# Designing a minibinder for a Bradyrhizobium tetratricopeptide repeat protein

A tyrosine on the face of a helix is the landmark of this site, with aliphatic and charged side chains gathered around it. It belongs to a tetratricopeptide repeat protein from Bradyrhizobium, which was paired here with a 73-residue minibinder. Every structure and binding effect described below was predicted by computer, and none was measured.

Target sequence: MLGSPATAQAAKQKDSYVKSIELCNGAGHASLESRIEGCTALIGAGQDMTSALPIAYNNRGNAYAARGDYDRAIEDFDQSIKLNRTYTKPYNNRGVAYLRKGNYDLAIEAFGEAIKLNPRYGEAFANRAEAHLKKQEYDRAAQDYDEAIRLDPNLEAAWNGRCWSRAVLGELQNALDDCNKALQGGSNNAATYDSRGLVYLKLGQFGAAVADYSSALRIDPSLASALYGRGLAKRKMGNQADSDADVSAARTIRAGIDDDFVRYGVR

Starting binder: LRLNVGDNIEDNEGLLEGRSDQEVHEFLEEAVDEFLEIRDAYRRSPTGELAAALKAVVDVLKVFLIHPYDQQQ

The predicted pose of the binder on its target:
Amino acid sequence: MLGSPATAQAAKQKDSYVKSIELCNGAGHASLESRIEGCTALIGAGQDMTSALPIAYNNRGNAYAARGDYDRAIEDFDQSIKLNRTYTKPYNNRGVAYLRKGNYDLAIEAFGEAIKLNPRYGEAFANRAEAHLKKQEYDRAAQDYDEAIRLDPNLEAAWNGRCWSRAVLGELQNALDDCNKALQGGSNNAATYDSRGLVYLKLGQFGAAVADYSSALRIDPSLASALYGRGLAKRKMGNQADSDADVSAARTIRAGIDDDFVRYGVR
Amino acid sequence: LRLNVGDNIEDNEGLLEGRSDQEVHEFLEEAVDEFLEIRDAYRRSPTGELAAALKAVVDVLKVFLIHPYDQQQ
């Protein structure tokens, strides 16, 4: 095409579209504010790119969520879904926003819609499992972690989540295998050591429980479940004074910790 | 490299894999050029064939919104 008056106008529009797309997807280490601006510009130009708008809304929702603005994030995810009801990602992302707000039933519903649209969406299974954990629905959590791991065996959070769920359910050897798998990733995770501590505590392997709970406490010294579990294991080993100190510290941090361990099936 | 104007966004998800930031930027410029050309043709003569072409090139542009350049594999 040879140059024409319309070619100059097209060049200006080209630069505008390129910039907005790059900002909206976060190119060049774009700040959260720049990503919001780029997505907003694309949304404002909407009639040119109608079928791309669901993605722009989803991306802006993610930027709002990363900034902790879960209400605006959910509004954008809702708009993304309205414009394309079969676009899977905003259902999962809305579920995460609900989960972080503590709206666990709404989170589970949103993850379920993501899974219905894409039955191989391993992250959505793991996220729904976490929501079930928050609701103390350990059987359902384990089932969703099963599927997450089957679909993506590298999802470390799913291995730890299944370890915890199985430990509470009393499936102790299977839980131990899951916790060992989670630790193979090399991540030094207080939650996983805490989970394996519970497994060893329930197996009656009190020395191993103390070691794992102590590893969790080196990473996170204020982890009430690790303090309480270590205290219980120390008591079983005859170390009453150290047990009392650990249990007392745990109760100071989390008033309901005694009832929690009854729920975990620990005597 | 020809831009893939296929029917399915999932078919395009590998288009940018392994490319440098500059290569991705240049592909985006080419895709936007093609989009503007097709859009302008459609506005002048809104045929079913141009509507389909417009949808196809917008489907390619969506790939650039889904795959951030700075998140290298």
């Amino acid at each position: 095409m040879l140059g024409s008056p319309a070619t100059a106008q097209a060049a200006k529009q080209k630069d505008s579209y390129v910039k907005s797309i790059e900002l909206c997807n976060g190119a060049g280490h774009a700040s959260l504010e720049s990503r919001i601006e780029g997505c907003t510009a694309l949304i404002g130009a909407g009639q040119d790119m109608t079928s791309a708008l669901p993605i722009a809304y989803n991306n802006r929702g993610n930027a709002y969520a990363a900034r902790g603005d879960y209400d605006r994030a959910i509004e954008d995810f809702d708009q993304s879904i309205k414009l394309n009801r079969t676009y899977t990602k905003p259902y999962n992302n809305r579920g995460v926003a609900y989960l972080r707000k503590g709206n666990y039933d709404l989170a589970i519903e949103a993850f379920g819609e993501a899974i219905k649209l894409n039955p191989r969406y391993g992250e959505a299974f793991a996220n729904r499992a976490e929501a079930h954990l928050k609701k103390q629905e350990y059987d359902r959590a384990a089932q969703d972690y099963d599927e997450a791991i089957r679909l993506d065996p590298n999802l470390e959070a799913a291995w730890n989540g299944r370890c915890w769920s199985r430990a509470v359910l009393g499936e102790l050897q299977n839980a131990l295998d899951d916790c060992n798998k989670a630790l193979q990733g090399g991540s030094n995770n207080a939650a996983t050591y805490d989970s394996r501590g519970l497994v060893y505590l329930k197996l009656g392997q009190f020395g191993a429980a103390v070691a794992d709970y102590s590893s969790a406490l080196r990473i996170d010294p204020s982890l009430a479940s690790a303090l309480y579990g270590r205290g219980l294991a120390k008591r079983k080993m005859g170390n009453q004074a150290d047990s009392d100190a650990d249990v007392s510290a745990a109760r100071t941090i989390r008033a309901g910790i005694d009832d929690d361990f009854v729920r975990y099936g620990v005597r | 490299l020809r831009l893939n104007v296929g029917d399915n966004i999932e078919d395009n998800e590998g288009l940018l894999e392994g490319r440098s930031d500059q290569e991705v930027h240049e592909f985006l410029e080419e895709a936007v050029d093609e989009f503007l050309e097709i859009r302008d043709a459609y506005r002048r003569s809104p045929t079913g064939e141009l509507a389909a072409a417009l949808k196809a090139v917008v489907d390619v542009l969506k790939v650039f919104l889904i795959h951030p350049y700075d998140q290298q594999q």

Initially, the binder's first helix lay along target Lys14, Tyr17 (the landmark) and Val18, while its second met target Ile21, Met49 and Ile55. Each design was built on, and compared with, the current lead, meaning the best design up to that point.

## Where the helices meet target Asp48

V58S and F64S, both in the second helix, together came out far behind in the prediction. Binder Val58 had only grazed target Asp48, Ser51 and Ala52, whereas serine touched Met49 and hydrogen-bonded to the backbone from Met49 to Ser51. Position 64 kept its backbone hydrogen bond to target Asn25. These contacts did not explain the loss, though removing two hydrophobic side chains may have weakened the binder's own packing.

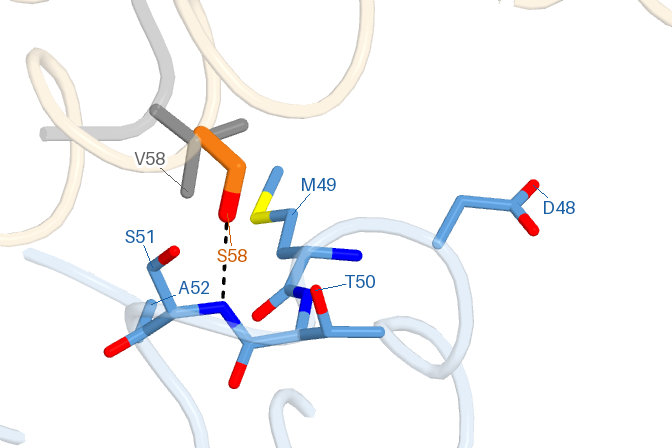
V58S near target Asp48, Met49, Thr50, Ser51 and Ala52, with the old side chain gray, the new one orange and target residues blue. Throughout, dashed lines are the polar contacts of just the one model drawn; the text counts only contacts that most of the models share.

V58Q on its own finished about level. Glutamine hydrogen-bonded to the backbone of target Asp48, the binder settled differently, and its Leu65 picked up target Ala52. A polar side chain could evidently fit at 58, but without predicted benefit, so the starting design remained the lead.

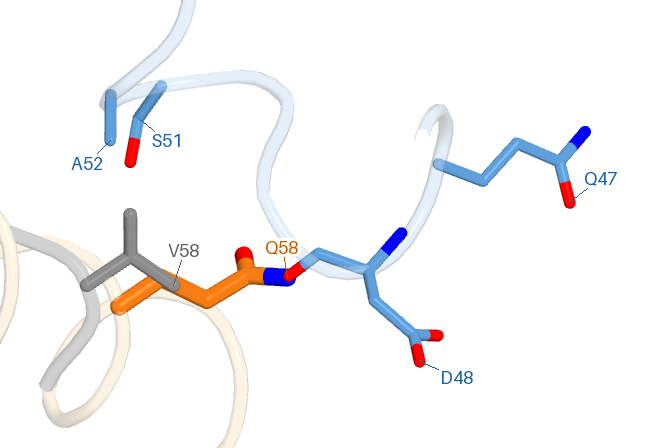
V58Q beside target Gln47, Asp48, Ser51 and Ala52.

Pairing F35P in the first helix with D70V in the tail put the design far behind, with no reliable bound arrangement. Binder Phe35 had rested against target Tyr17, Asp48 and Met49, while Asp70 had no lasting partner. Proline both removes the ring and disrupts helical hydrogen bonding, making it the likelier cause, although the pair was not separated.

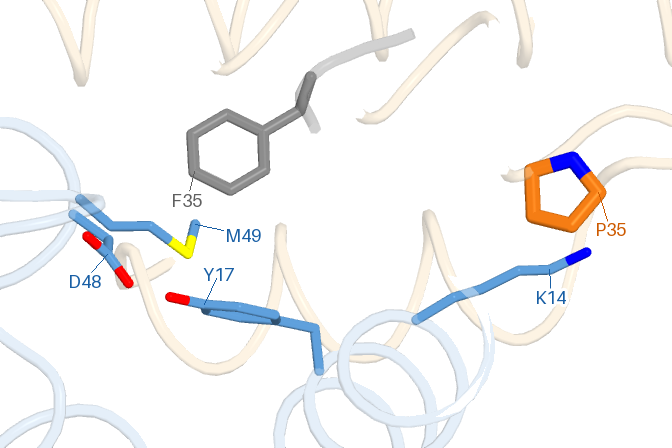
F35P laid onto the earlier design's pose, with target Lys14, Tyr17, Asp48 and Met49.

## The N-terminal loop and the end of the second helix

E10D, in the binder's N-terminal loop, came out ahead in the prediction. Glutamate had made no consistent contact, but aspartate sat against target Thr88 and hydrogen-bonded to both its side chain and its backbone. The charge was unchanged, so the shorter, less flexible side chain probably placed the carboxylate better. This design became the current lead.

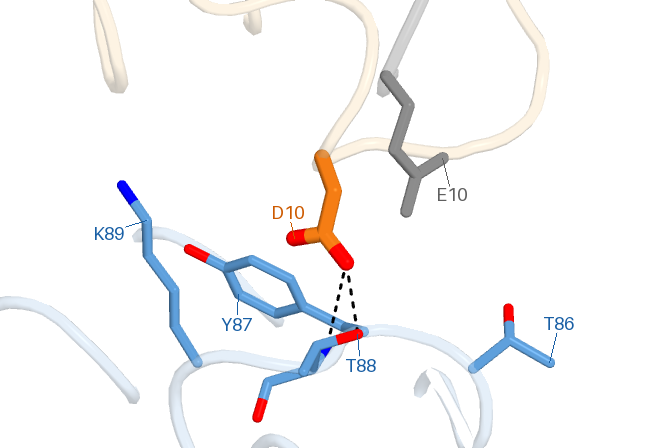
E10D near target Thr86, Tyr87, Thr88 and Lys89, with the old binder laid onto the new pose.

I66A, at the end of the second helix, made no real difference and was not kept. Binder Ile66 had leaned on target Ile55, which alanine only brushed. That hydrophobic contact apparently contributed little.

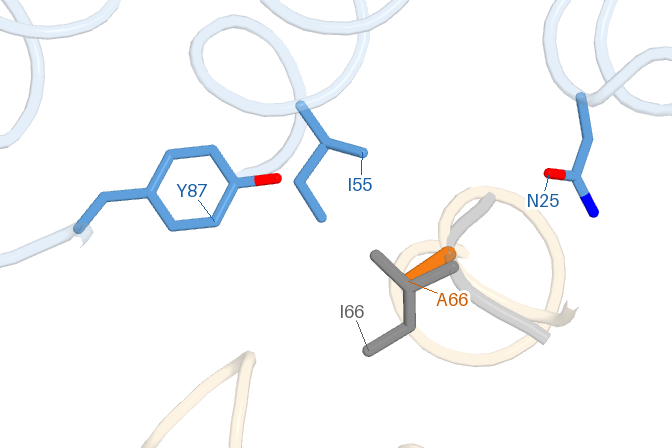
I66A with target Asn25, Ile55 and Tyr87.

One position earlier, L65N came out far behind. Binder Leu65 had nestled among target Ile21, Cys24, Leu42 and Ile55, with its backbone hydrogen-bonded to Asn59. With asparagine, no trustworthy complex emerged. An amide is costly to bury without hydrogen-bonding partners, and this greasy pocket probably offered too few.

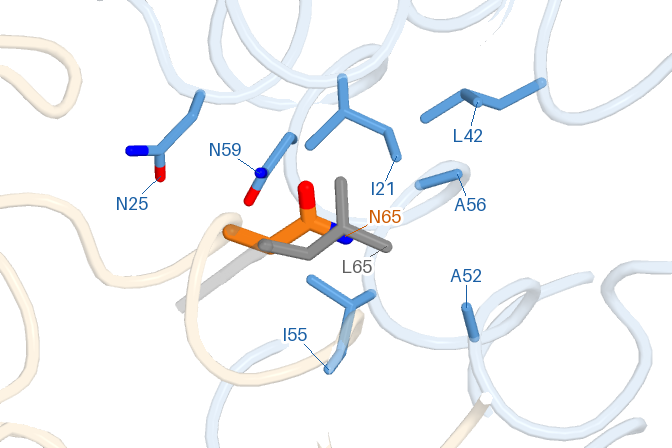
L65N among target Ile21, Asn25, Leu42, Ile55 and Asn59.

The combination of F64S and L65I fell behind in the prediction. Ser64 preserved the backbone bond to target Asn25. Ile65 still met target Ile21 and Ile55, but lost Cys24, Leu42 and the bond to Asn59, and a new contact between binder Ile9 and target Pro54 did not compensate. Isoleucine branches closer to the backbone than leucine and may have filled the pocket less deeply, though F64S could have shared the blame.

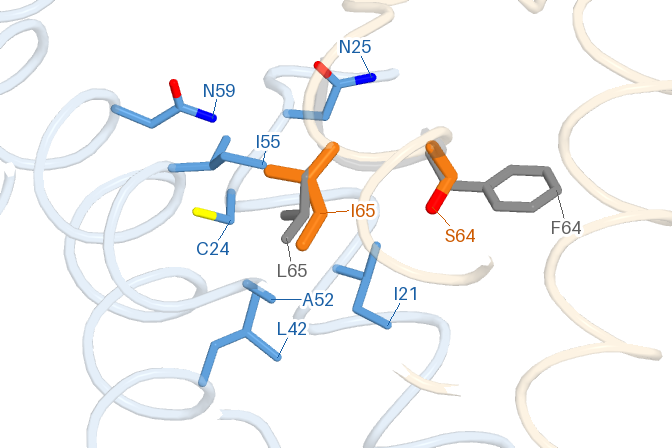
L65I and F64S with target Ile21, Cys24, Asn25, Leu42, Ile55 and Asn59.

When I66A was combined with D70N in the tail, the design came out roughly even, and the lead stayed unchanged. Ala66 did contact target Ile55 this time, and binder Leu65 added Ala56. Position 70 merely skimmed target His29 as either aspartate or asparagine, so its charge seemed unimportant.

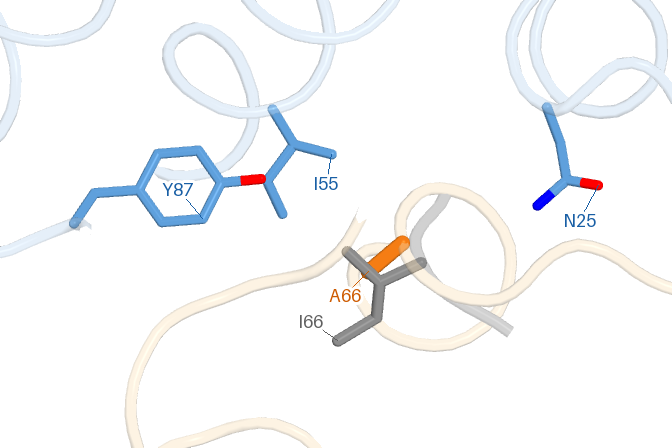
I66A with target Asn25, Ile55 and Tyr87.

## The first helix and the C-terminal tail

F35Q left the design far behind the current lead. The phenylalanine's contacts with target Tyr17, Asp48 and Met49 gave way to a hydrogen bond with the Asp48 backbone, and the binder moved on the target. Glutamine is comfortable in helices, so this lone substitution pointed to the ring itself. A polar bond seemed a poor replacement for a broad nonpolar surface between tyrosine and methionine.

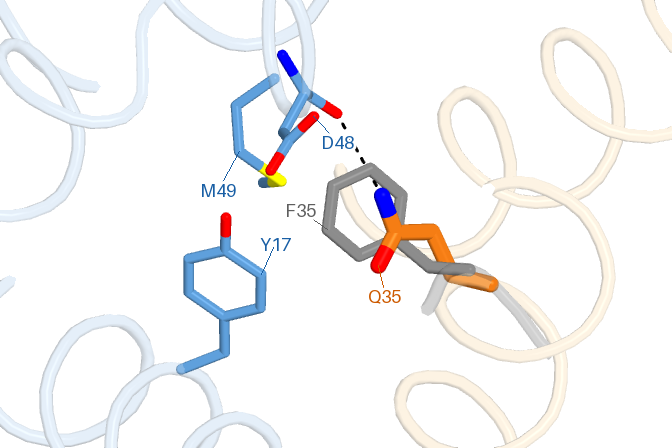
F35Q with target Tyr17, Asp48 and Met49.

R39A and F64A, one in each helix, ended about level with the lead and were not adopted. Binder Arg39 had hydrogen-bonded to target Gln13 and lain against Asp48, whereas alanine kept only a faint touch on Asp48. Ala64 retained the backbone bond to target Asn25, and binder His25 gained packing against Glu22. Neither large side chain looked essential, which made sense at 64, where the contact ran through the main chain.

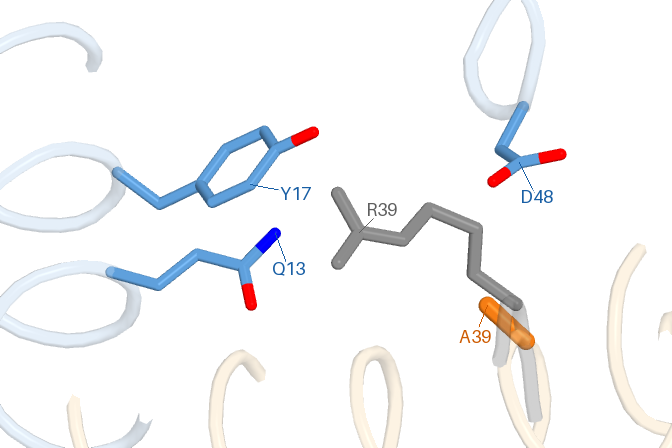
R39A with target Gln13, Tyr17 and Asp48.

With I38V in the first helix and Q71S in the tail, the next design came out ahead in the prediction. Position 38 stayed clear of the target throughout. Binder Gln71 had lacked a stable partner, but Ser71 hydrogen-bonded to the backbone of target Gly28 and, through its own backbone, to His29. Binder Gln72 also gained contact with target Gly26 and a bond to the Asn25 backbone, while Leu61 reached Ile21.

A small polar residue may have let the tail lie closer to this target loop, where glycines leave the backbone accessible. An indirect effect of I38V could not be excluded, and both substitutions passed into the new lead.

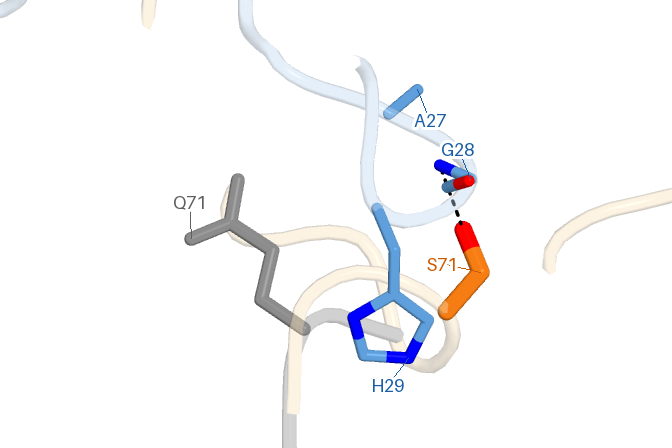
Q71S near target Ala27, Gly28 and His29, with the old binder laid onto the new pose.

## Around target Ile21, Asn25 and Met49

L61I in the second helix, together with Y69L in the tail, came out behind. Ile61 kept leucine's contacts with target Ile21 and Met49. Binder Tyr69 had covered target Asn25 and Ala27, but leucine reached only Ala27, and the hydrogen bonds from binder Ser71 and Gln72 disappeared. The ring may have helped hold the tail in place, although a subtler effect of L61I remained possible.

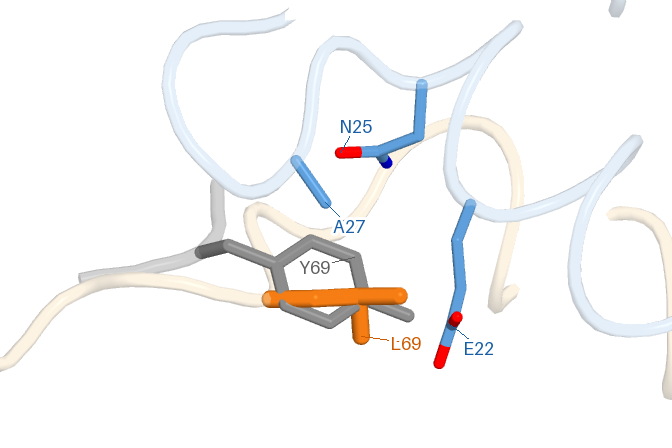
Y69L with target Glu22, Asn25 and Ala27.

The design carrying I9L in the N-terminal loop and L61H landed far behind in the prediction. Binder Ile9 had sat against target Ile55 and Tyr87, and leucine held neither. His61 kept target Met49 but lost Ile21. The Ser71 hydrogen bonds also went, as did a backbone bond from binder Leu65 to target Asn25. A differently branched side chain at 9 and a more polar one at 61 could each have loosened the hydrophobic fit.

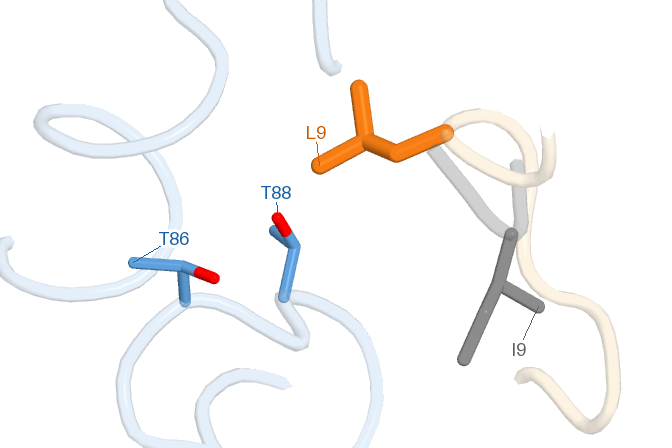
I9L near target Thr86 and Thr88, with the old binder laid onto the new pose.

## The polar rim

R19Y in the N-terminal loop and R43K in the first helix left the prediction essentially unchanged. Position 19 did not engage the target as either residue, and Lys43 preserved arginine's salt bridge to target Asp48. Neither substitution was carried forward.

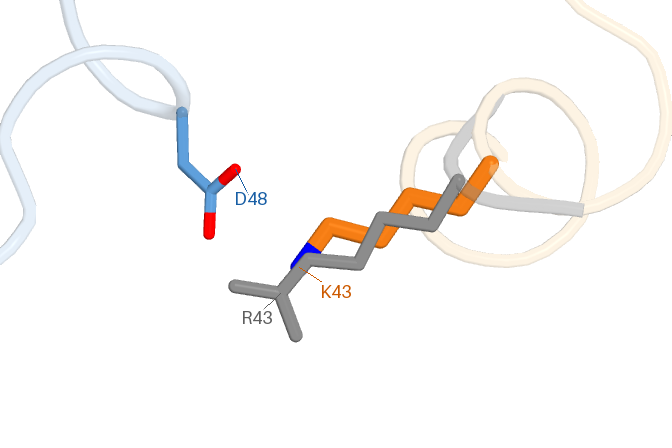
R43K beside target Asp48.

R43K alone also drew level with the current lead without replacing it. The salt bridge again survived, although binder Leu65 lost its backbone bond to target Asn25. Either positive side chain appeared to suit Asp48.

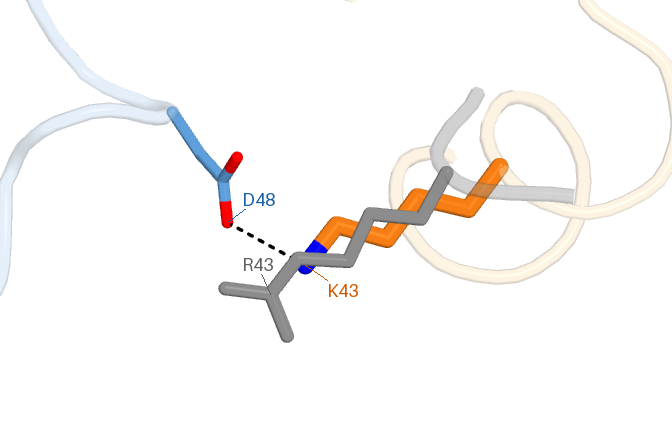
R43K and target Asp48.

For H25N in the first helix plus K62I in the second, the result was neither ahead nor behind, and the lead stood. Binder His25 had hydrogen-bonded to target Glu22, which asparagine hardly reached. Ile62 met target Ser51, Ala52 and Ile55 just as lysine had, suggesting that lysine had contributed through its hydrocarbon stem more than its charge.

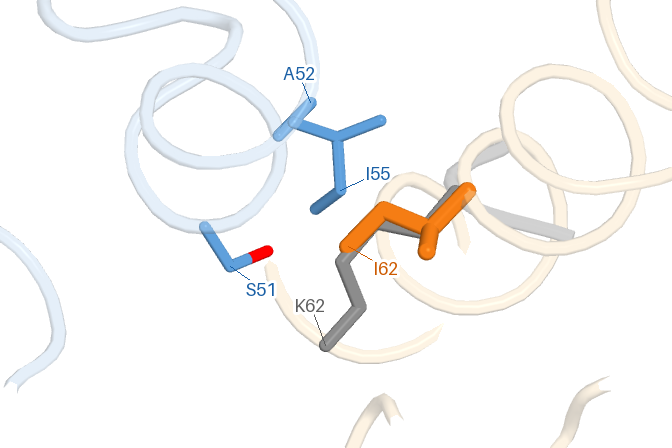
K62I with target Ser51, Ala52 and Ile55.

R44K, in the first helix, came out about even and was not retained. Neither side chain engaged the target, as fitted the neutral result. Binder Asp10 lost its packing against target Thr88, for no evident reason.

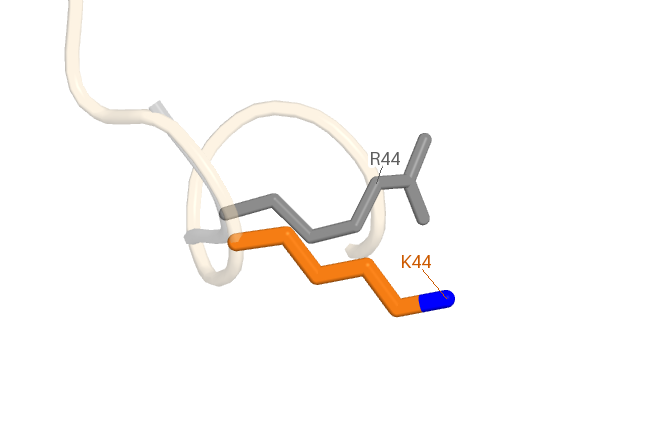
R44K, with no target residue close enough to be drawn.

## What this target wants from a binder

The best design overall carried E10D, I38V and Q71S. It came out ahead of the starting binder in the prediction, with a confidently modelled interface.

Final binder: LRLNVGDNIDDNEGLLEGRSDQEVHEFLEEAVDEFLEVRDAYRRSPTGELAAALKAVVDVLKVFLIHPYDSQQ

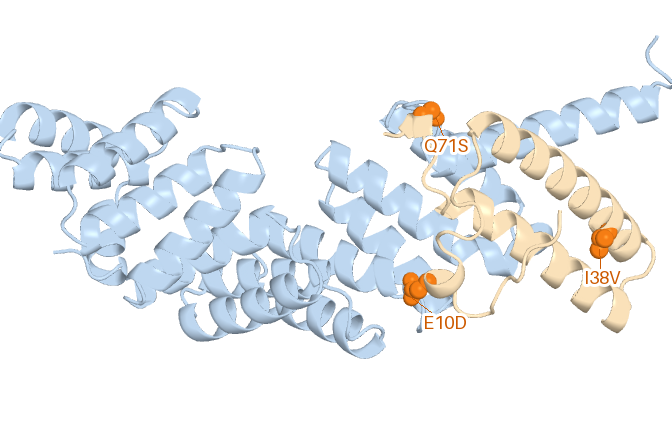
The final complex, with the target pale blue, the binder pale orange and side chains that differ from the start as orange spheres.

The predictions favored two hydrophobic anchors on the binder: Phe35 against target Tyr17 and Met49, and Leu65 in the pocket formed by target Ile21, Cys24, Leu42 and Ile55. They also supported keeping binder Ile9, Leu61 and Tyr69, although those were changed only in pairs. Binder Leu28, Val32 and Leu36 lined the target's tyrosine-bearing helix, and Asp33 paired with target Lys14, but none of these was tested.

At the edges, the predictions favored short polar side chains that could reach the target's backbone: binder Asp10 at target Thr88 and, alongside Val38, Ser71 at target Gly28 and His29. Arginine and lysine served equally at 43, opposite target Asp48. Binder positions 25, 39, 62 and 66 accepted the replacements tried, and 64 accepted alanine, though both designs containing Ser64 fell behind.

The changes most clearly disfavored were polar amides at either anchor, and the design with proline in the first helix also fared very poorly. New hydrogen bonds did not guarantee stronger predicted binding, and they helped only in designs that kept the hydrophobic anchors in place.